Changes to an antibody Fv against a Streptomyces BlaI/MecI/CopY family transcriptional regulator

Target regulator: MGAGTPATAVRRGRRRASGALECEVLAALRRAGTPLTPREVQRELPGALTYCTVVIILRRLHGKHMLTRTPRGRGYAYAAV

Starting Fv, numbered sequentially along each chain: VH: QVQLQESGPGLVKPSETLSLTCTVSGFSLSYVYMHWVRQAPGKGLEWLGVIAYGGRTLYNTPFTSRLTISVDTSKNQFSLKLSSVTAADTAVYYCARVGDNYFSHWGQGTLVTVSS VL: EIVLTQSPDFQSVTPKEKVTITCRASQSVGKFLHWYQQKPDQSPKLLIKHASTLASGIPSRFSGSGSGTDFTLTINSLEAEDAATYYCQQSLTILRTFGQGTKLEIK

Predicted structure:
């Protein structure tokens, strides 16, 4: 059990990757310079992140007040604060 | 310091391909969105397209069949090709970089005239 | 596609007067609306970012207001060097659009 974090090296990399993924999502939003939908964020990130994972990350960052969102279609487009 | 400079031929014949290069310095192309915008003489600004981090492109709807934007990171250059040009494609062409949603840096612009 | 419509297309103005330029978006863009100034034979220059925030180095006689669909650029006391064409631009979508432009000339 990784102390405080989640993070033993390889197998716990998912937790560290989750924090790193949050940073990557923020960077993608800032690079685009426009609000992005979860599909658009998914397209901008390297690797094979699932749509559901991207949605979870975006909702978590929004809940932390690090993102704003605007209605778009049935969901939202997100921008970094 | 960030600098952008467009270059290419000033004259292109109808039906041929317009080809432009934007040379950049002061930042790495690997981490930015780079845009092309044009302006016909006496007219307004028209957004053409963007190449995103990772190389994916998005083009304005009228140009989707004719426009190609690409990047060469080893030369710090990104390029525009517009095929099958007509006189309507005569314009000053700008490359531009986004910073914090707006276009923070623009090249000087290069005029391309499409004429027989 | 989000269409931006500016008004007026052209205005001849006297120095020291207040000038108001409007930009209307075909759908809400929130505060993702920016204003540029372009003088002849020059690249556009950022004036106002995010609807109302003055860009660095821009004189305080310039101001912007609005949110959603209706936006205004104001020059409170026109100077001779403000003769230029002004554009609004939305960044709500990856596909950017510009207003058609407003040309200001000095009488």
């Amino acid at each position: 059990m990784g102390a405080g974090t989640p993070a033993t090296a390889v197998r716990r990399g998912r937790r560290r990757a989750s924090g790193a993924l949050e940073c990557e999502v923020l960077a993608a939003l800032r690079r685009a310079g426009t609000p992005l939908t979860p599909r658009e964020v998914q397209r901008e990130l390297p690797g094979a992140l699932t749509y559901c994972t991207v949605v979870i990350i975006l909702r978590r960052l929004h809940g932390k007040h690090m993102l704003t969102r605007t209605p778009r279609g049935r969901g939202y487009a997100y921008a970094a604060v | 310091q960030v600098q952008l400079q467009e270059s290419g031929p000033g004259l292109v014949k109808p039906s041929e391909t317009l080809s432009l290069t934007c040379t950049v310095s002061g930042f790495s192309l690997s981490y930015v969105y780079m845009h092309w915008v044009r302006q016909a003489p006496g007219k307004g600004l028209e957004w053409l397209g963007v190449i995103a981090y990772g190389g994916r492109t998005l083009y304005n709807t009228p140009f989707t069949s004719r426009l190609t934007i690409s990047v060469d990171t080893s030369k710090n250059q990104f390029s525009l090709k517009l095929s099958s040009v007509t006189a309507a494609d005569t314009a000053v062409y700008y490359c531009a970089r986004v910073g914090d949603n707006y276009f923070s840096h623009w090249g000087q612009g290069t005029l391309v005239t499409v004429s027989s | 596609e989000i269409v931006l419509t500016q008004s007026p297309d052209f205005q001849s103005v006297t120095p020291k007067e207040k000038v108001t330029i409007t930009c209307r978006a075909s759908q809400s863009v929130g505060k993702f609306l920016h204003w540029y100034q372009q003088k002849p034979d020059q690249s556009p220059k950022l004036l106002i970012k995010h609807a109302s925030t003055l860009a660095s180095g821009i004189p305080s006689r310039f101001s912007g207001s609005g949110s959603g669909t209706d936006f205004t650029l104001t020059i409170n006391s026109l100077e001779a060097e403000d003769a230029a064409t002004y554009y609004c631009q939305q960044s709500l979508t990856i596909l950017r659009t510009f207003g058609q432009g407003t040309k200001l000339e000095i009488k």

Every structure and binding effect here is computed, not measured.

1. What happens with histidine in place of VH Tyr33? Prediction: The modelled interaction gets weaker, and the starting design remains the running best. Tyrosine, in CDR-H1, lies against target Arg31, Ala32 and Glu44 and hydrogen bonds to the glutamate. The shorter histidine may not span these helical residues, but the variant cannot be placed reliably, so its contacts are unknown.

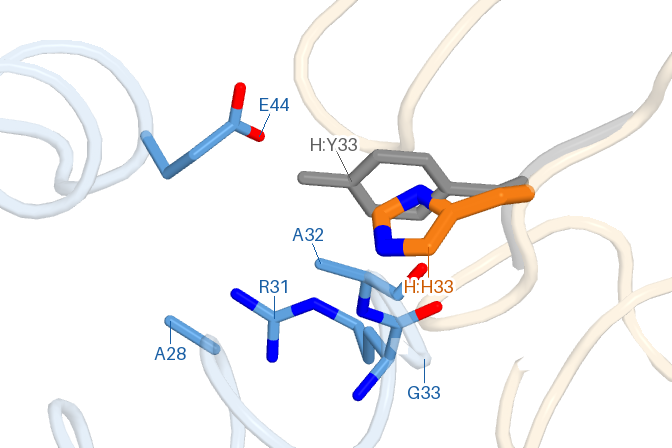
Histidine (orange) in place of VH Tyr33 (gray) is overlaid on the earlier pose, near target Arg31, Ala32 and Glu44 (blue). These views use one predicted model apiece and draw its polar contacts as dashes; some don't hold up in repeat predictions, and the text doesn't count them.

2. How does leucine in place of VL Ile94 fare? Prediction: The change is tolerated, with no clear computed gain, and is not kept. Both isomers rest against target Thr34 and Leu36 from CDR-L3, suggesting that this patch accepts either branching pattern.

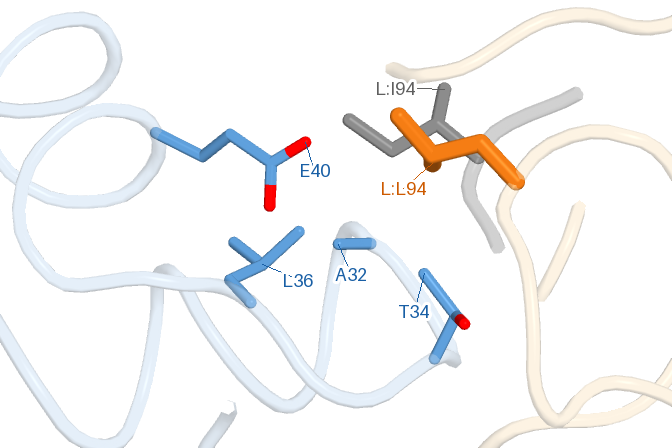
Leucine in place of VL Ile94 is shown with target Thr34 and Leu36.

3. What does threonine in place of VL Phe32 do? Prediction: It is computed to be unfavorable, so phenylalanine stays. The CDR-L1 ring covers target Pro35 and Ala79, a nonpolar surface that a small, polar side chain probably covers poorly. The variant's position on the target is too uncertain to confirm this.

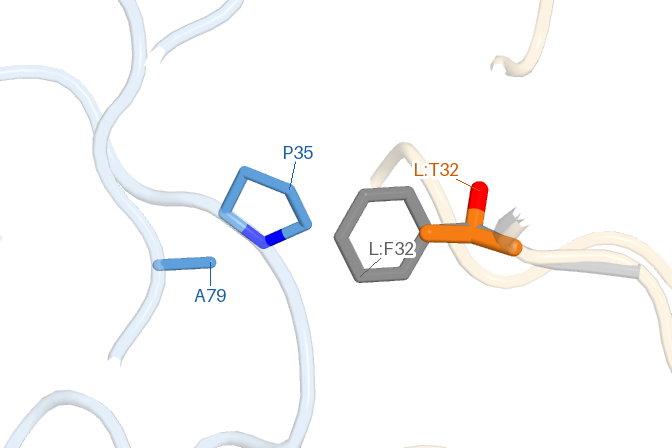
Threonine in place of VL Phe32 is overlaid on the earlier pose beside target Pro35 and Ala79.

4. What about valine in place of VL Phe32? Prediction: The modelled interaction weakens, and the change is dropped. Again there is no dependable structure. Since valine is nonpolar, hydrophobicity alone seems insufficient beside target Pro35 and Ala79, and the ring's reach and flat face may matter.

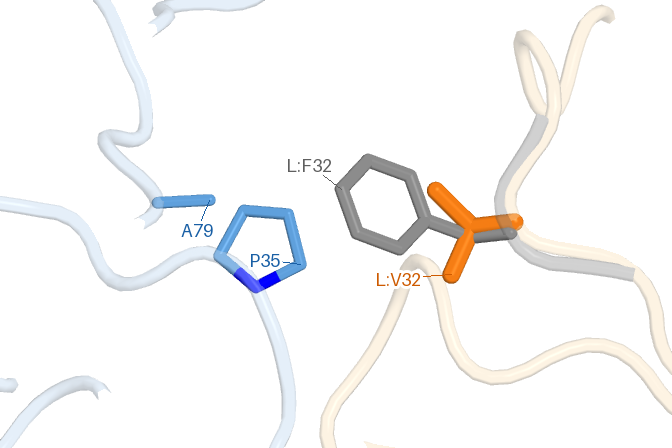
Valine in place of VL Phe32 is overlaid on the earlier pose beside target Pro35 and Ala79.

5. What follows from methionine in place of VH Ala52? Prediction: The modelled interaction gets much stronger, making this the running best. Either residue at this CDR-H2 position only grazes target Glu44. However, VH Tyr53 now rests against that glutamate, and VL Arg96 against target Thr34. The longer, flexible side chain may fill space that settles other binder residues onto the target.

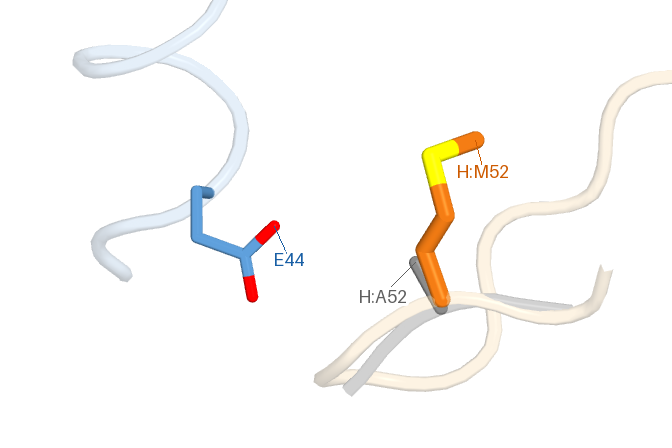
Methionine in place of VH Ala52 is shown with target Glu44.

6. How does leucine in place of VH Tyr31 compare? Prediction: The change is computed to be unfavorable and is set aside. Both residues only brush target Arg31. Elsewhere, VL Arg96 loses its hydrogen bond to the target Ala32 backbone and its contact with Thr34. Those losses may outweigh better electrostatics at VH Arg56, which leaves the like-charged target Arg43 and forms a salt bridge with Glu44.

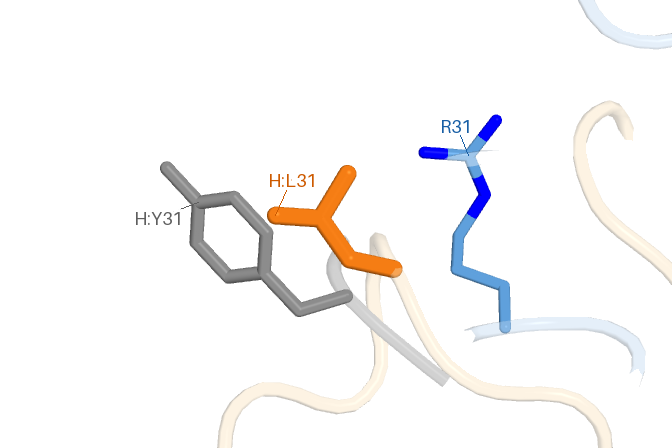
Leucine in place of VH Tyr31 is shown with target Arg31.

7. What is the effect of phenylalanine in place of VH Tyr33? Prediction: A weaker modelled interaction results, so tyrosine stays. The ring still meets target Arg31, Ala32 and Glu44, but without a hydroxyl it cannot hydrogen bond to the glutamate. That bond appears valuable, since the variant falls behind despite a new salt bridge from VH Arg56 to target Glu44 and contact between VL Leu92 and target Pro35.

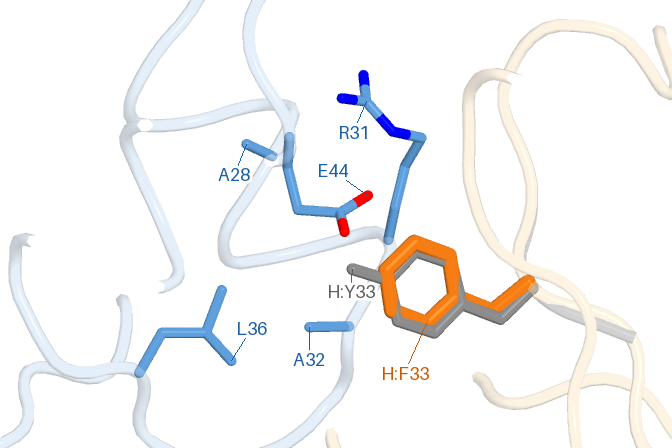
Phenylalanine in place of VH Tyr33 is shown with target Arg31, Ala32 and Glu44.

8. What happens with leucine in place of VL Arg96? Prediction: This is predicted to be very damaging and is not kept. The CDR-L3 arginine hydrogen bonds to the backbone of target Ala32 and Gly33 and lies along Thr34. Leucine's side chain cannot donate hydrogen bonds and finds no lasting contact, while VL Ile94 also loses touch with target Leu36.

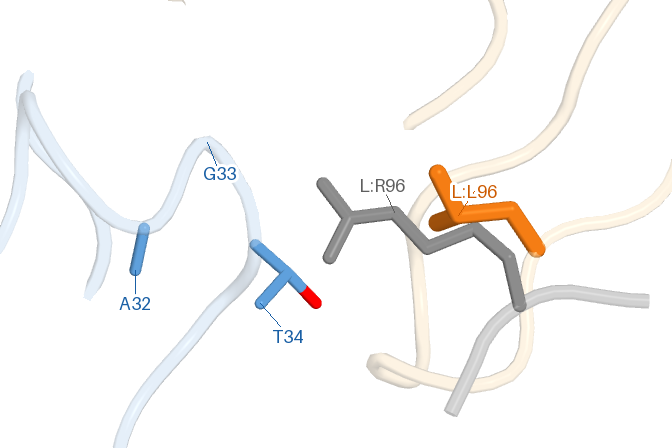
Leucine in place of VL Arg96 is shown with target Ala32, Gly33 and Thr34.

9. How does valine in place of VL Arg96 fare? Prediction: The modelled interaction gets weaker, and arginine is retained. Valine likewise makes no stable contact, and the packing between VL Ile94 and target Leu36 again disappears. The target's backbone carbonyls probably call for a long hydrogen bond donor here.

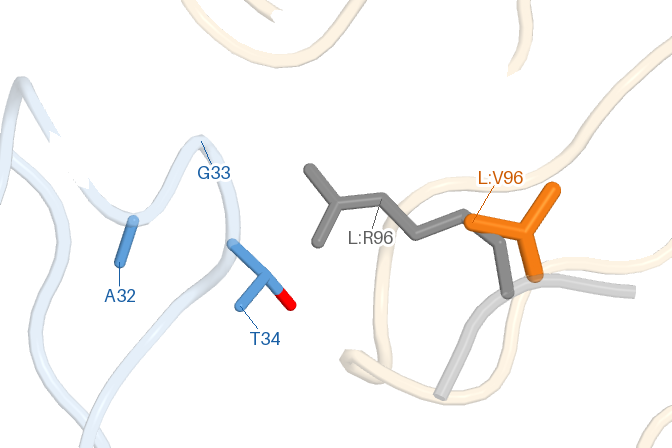
Valine in place of VL Arg96 is shown with target Ala32, Gly33 and Thr34.

10. What does asparagine in place of VH Tyr31 do? Prediction: It is computed to be favorable and joins VH Met52 in the running best. Asparagine, like tyrosine, only skims target Arg31, so the contacts do not explain the gain. Given the leucine result, a small polar residue may suit this edge of the interface.

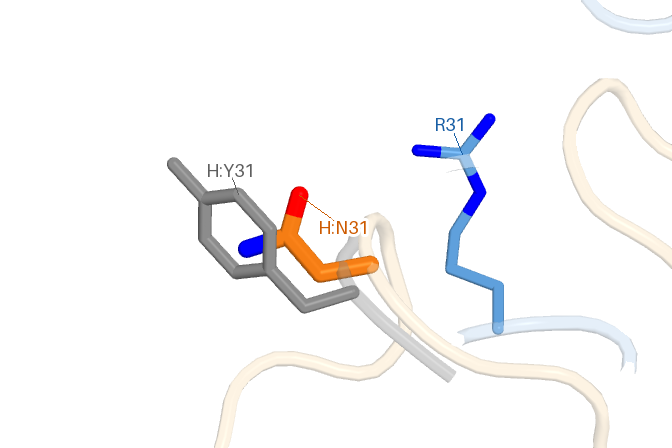
Asparagine in place of VH Tyr31 is shown with target Arg31.

11. With VH Asn31 present, what does leucine in place of VL Arg96 do? Prediction: The modelled interaction is again much weaker, leaving the running best unchanged. Arginine's contacts with target Ala32, Gly33 and Thr34 vanish, as does that of VL Ile94 with target Leu36. Target Gly33 also loses its contact with VH Val98 and its backbone hydrogen bond with VH Asn101, suggesting that arginine holds this loop against both chains.

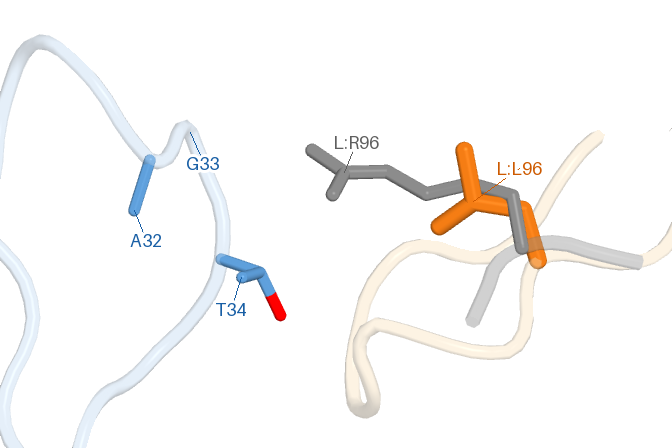
Leucine in place of VL Arg96 is shown beside target Ala32, Gly33 and Thr34.

12. What follows from tyrosine in place of VL Ser91? Prediction: The change is predicted to be highly advantageous and is carried forward. Both residues hydrogen bond to target Thr34 through their own backbone, and the contact differences lie elsewhere. VL Phe32 trades target Ala79 for the strand residues Thr68 and Thr70. VH Asn101 moves its hydrogen bond from the backbone of target Gly33 to that of Ala80, and VH Val98 leaves target Gly33. The bulky ring may therefore act indirectly, adjusting how the Fv sits.

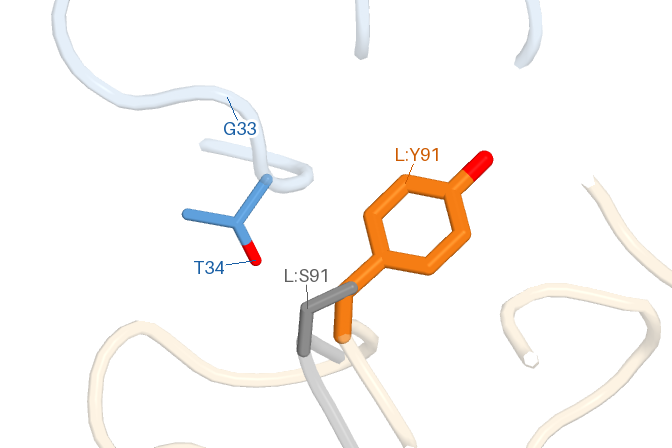
Tyrosine in place of VL Ser91 is shown with target Gly33 and Thr34.

13. How does serine in place of VL Phe32 compare? Prediction: It is computed to be strongly unfavorable and is discarded. The ring spans target Pro35, Thr68 and Thr70, whereas serine scarcely reaches the proline. VH Tyr53 shifts from target Arg31 to Pro46, and VL Arg96 stops lying against target Thr34. VL Tyr91 picks up target Pro35, but apparently cannot replace the missing ring.

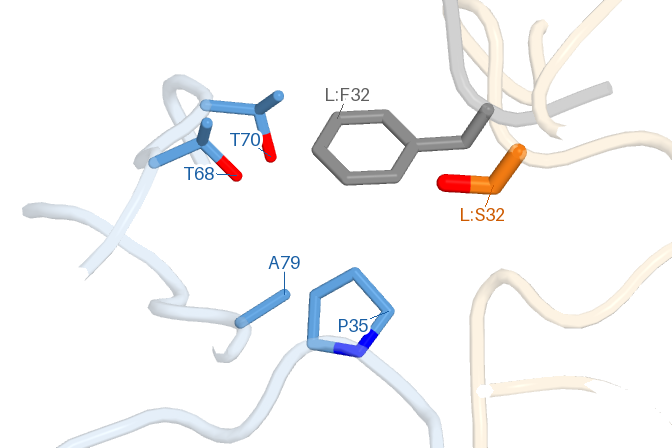
Serine in place of VL Phe32 is shown with target Pro35, Thr68, Thr70 and Ala79.

14. What is the effect of phenylalanine in place of VH Tyr53? Prediction: The modelled interaction is essentially unchanged, and the running best keeps tyrosine. Either ring lies against target Arg31 and Glu44, so this hydroxyl, unlike that of VH Tyr33, seems dispensable.

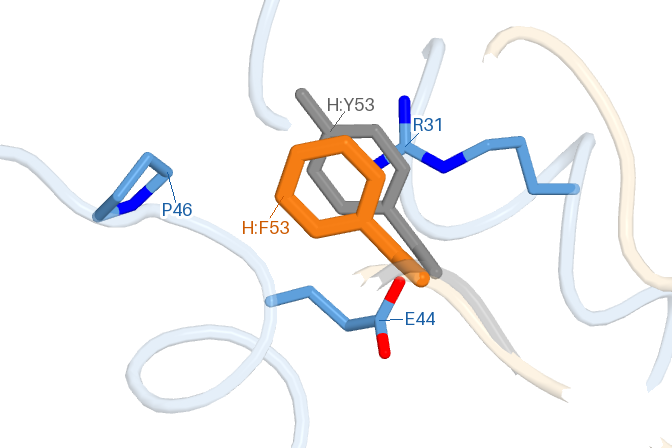
Phenylalanine in place of VH Tyr53 is shown with target Arg31, Glu44 and Pro46.

15. What happens with proline in place of VL Tyr91? Prediction: Proline is predicted to be damaging, so tyrosine stays. The backbone hydrogen bond to target Thr34 survives, but VL Phe32 slips from target Thr68 back to Ala79. VH Tyr53 loses target Arg31, and VH Asn101 loses target Gly33. New backbone hydrogen bonds, from VH Asn31 to target Arg31 and VH Asn101 to target Arg30, seem not to compensate. This fits a role for tyrosine's bulk in positioning its neighbours.

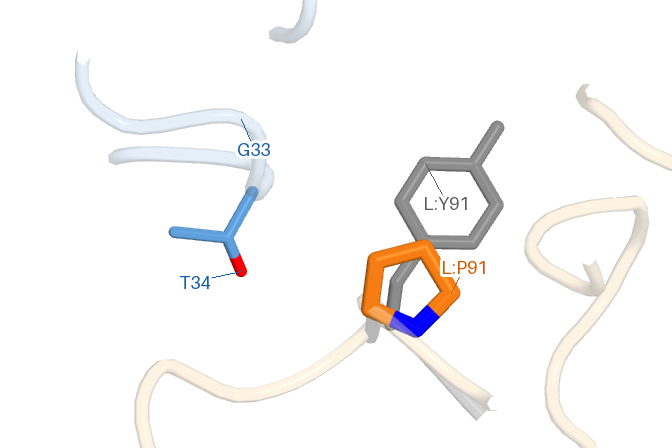
Proline in place of VL Tyr91 is shown with target Gly33 and Thr34.

The best design overall is variant 12, which carries VH Asn31, VH Met52 and VL Tyr91. Its interface is modelled with confidence, and its predicted interaction is far stronger than that of the starting design.

Final sequence: VH: QVQLQESGPGLVKPSETLSLTCTVSGFSLSNVYMHWVRQAPGKGLEWLGVIMYGGRTLYNTPFTSRLTISVDTSKNQFSLKLSSVTAADTAVYYCARVGDNYFSHWGQGTLVTVSS VL: EIVLTQSPDFQSVTPKEKVTITCRASQSVGKFLHWYQQKPDQSPKLLIKHASTLASGIPSRFSGSGSGTDFTLTINSLEAEDAATYYCQQYLTILRTFGQGTKLEIK

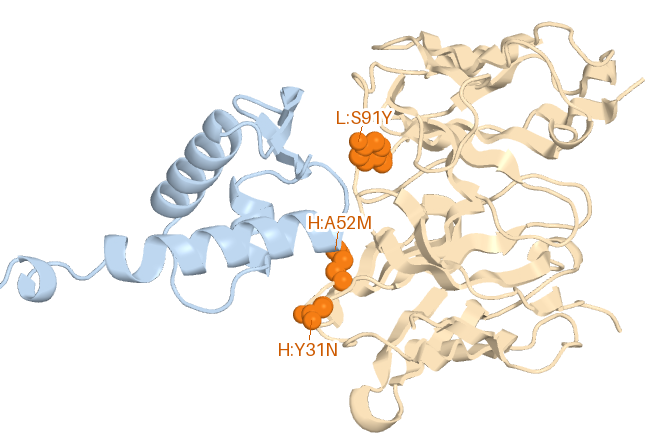
The final complex shows the target in pale blue and the binder in pale orange, with the changed side chains as orange spheres.

The predictions favor a binder that grips the target from Ala32 to Leu36 and sets aromatic rings on either side. At the centre, VL Arg96 donates hydrogen bonds to the target backbone, the backbone of VL positions 91 to 93 bonds to target Thr34, and isoleucine or leucine at VL 94 covers target Leu36. On the helical side, VH Tyr33 offers both a ring and a hydroxyl to target Glu44, while VH 53 accepts tyrosine or phenylalanine. On the strand side, VL Phe32 covers target Pro35, Thr68 and Thr70.

The predictions also favor methionine at VH 52, tyrosine at VL 91 and asparagine at VH 31, although none adds a direct contact. They argue against small residues at VL 32, aliphatic residues at VL 96, histidine or phenylalanine at VH 33, leucine at VH 31 and proline at VL 91.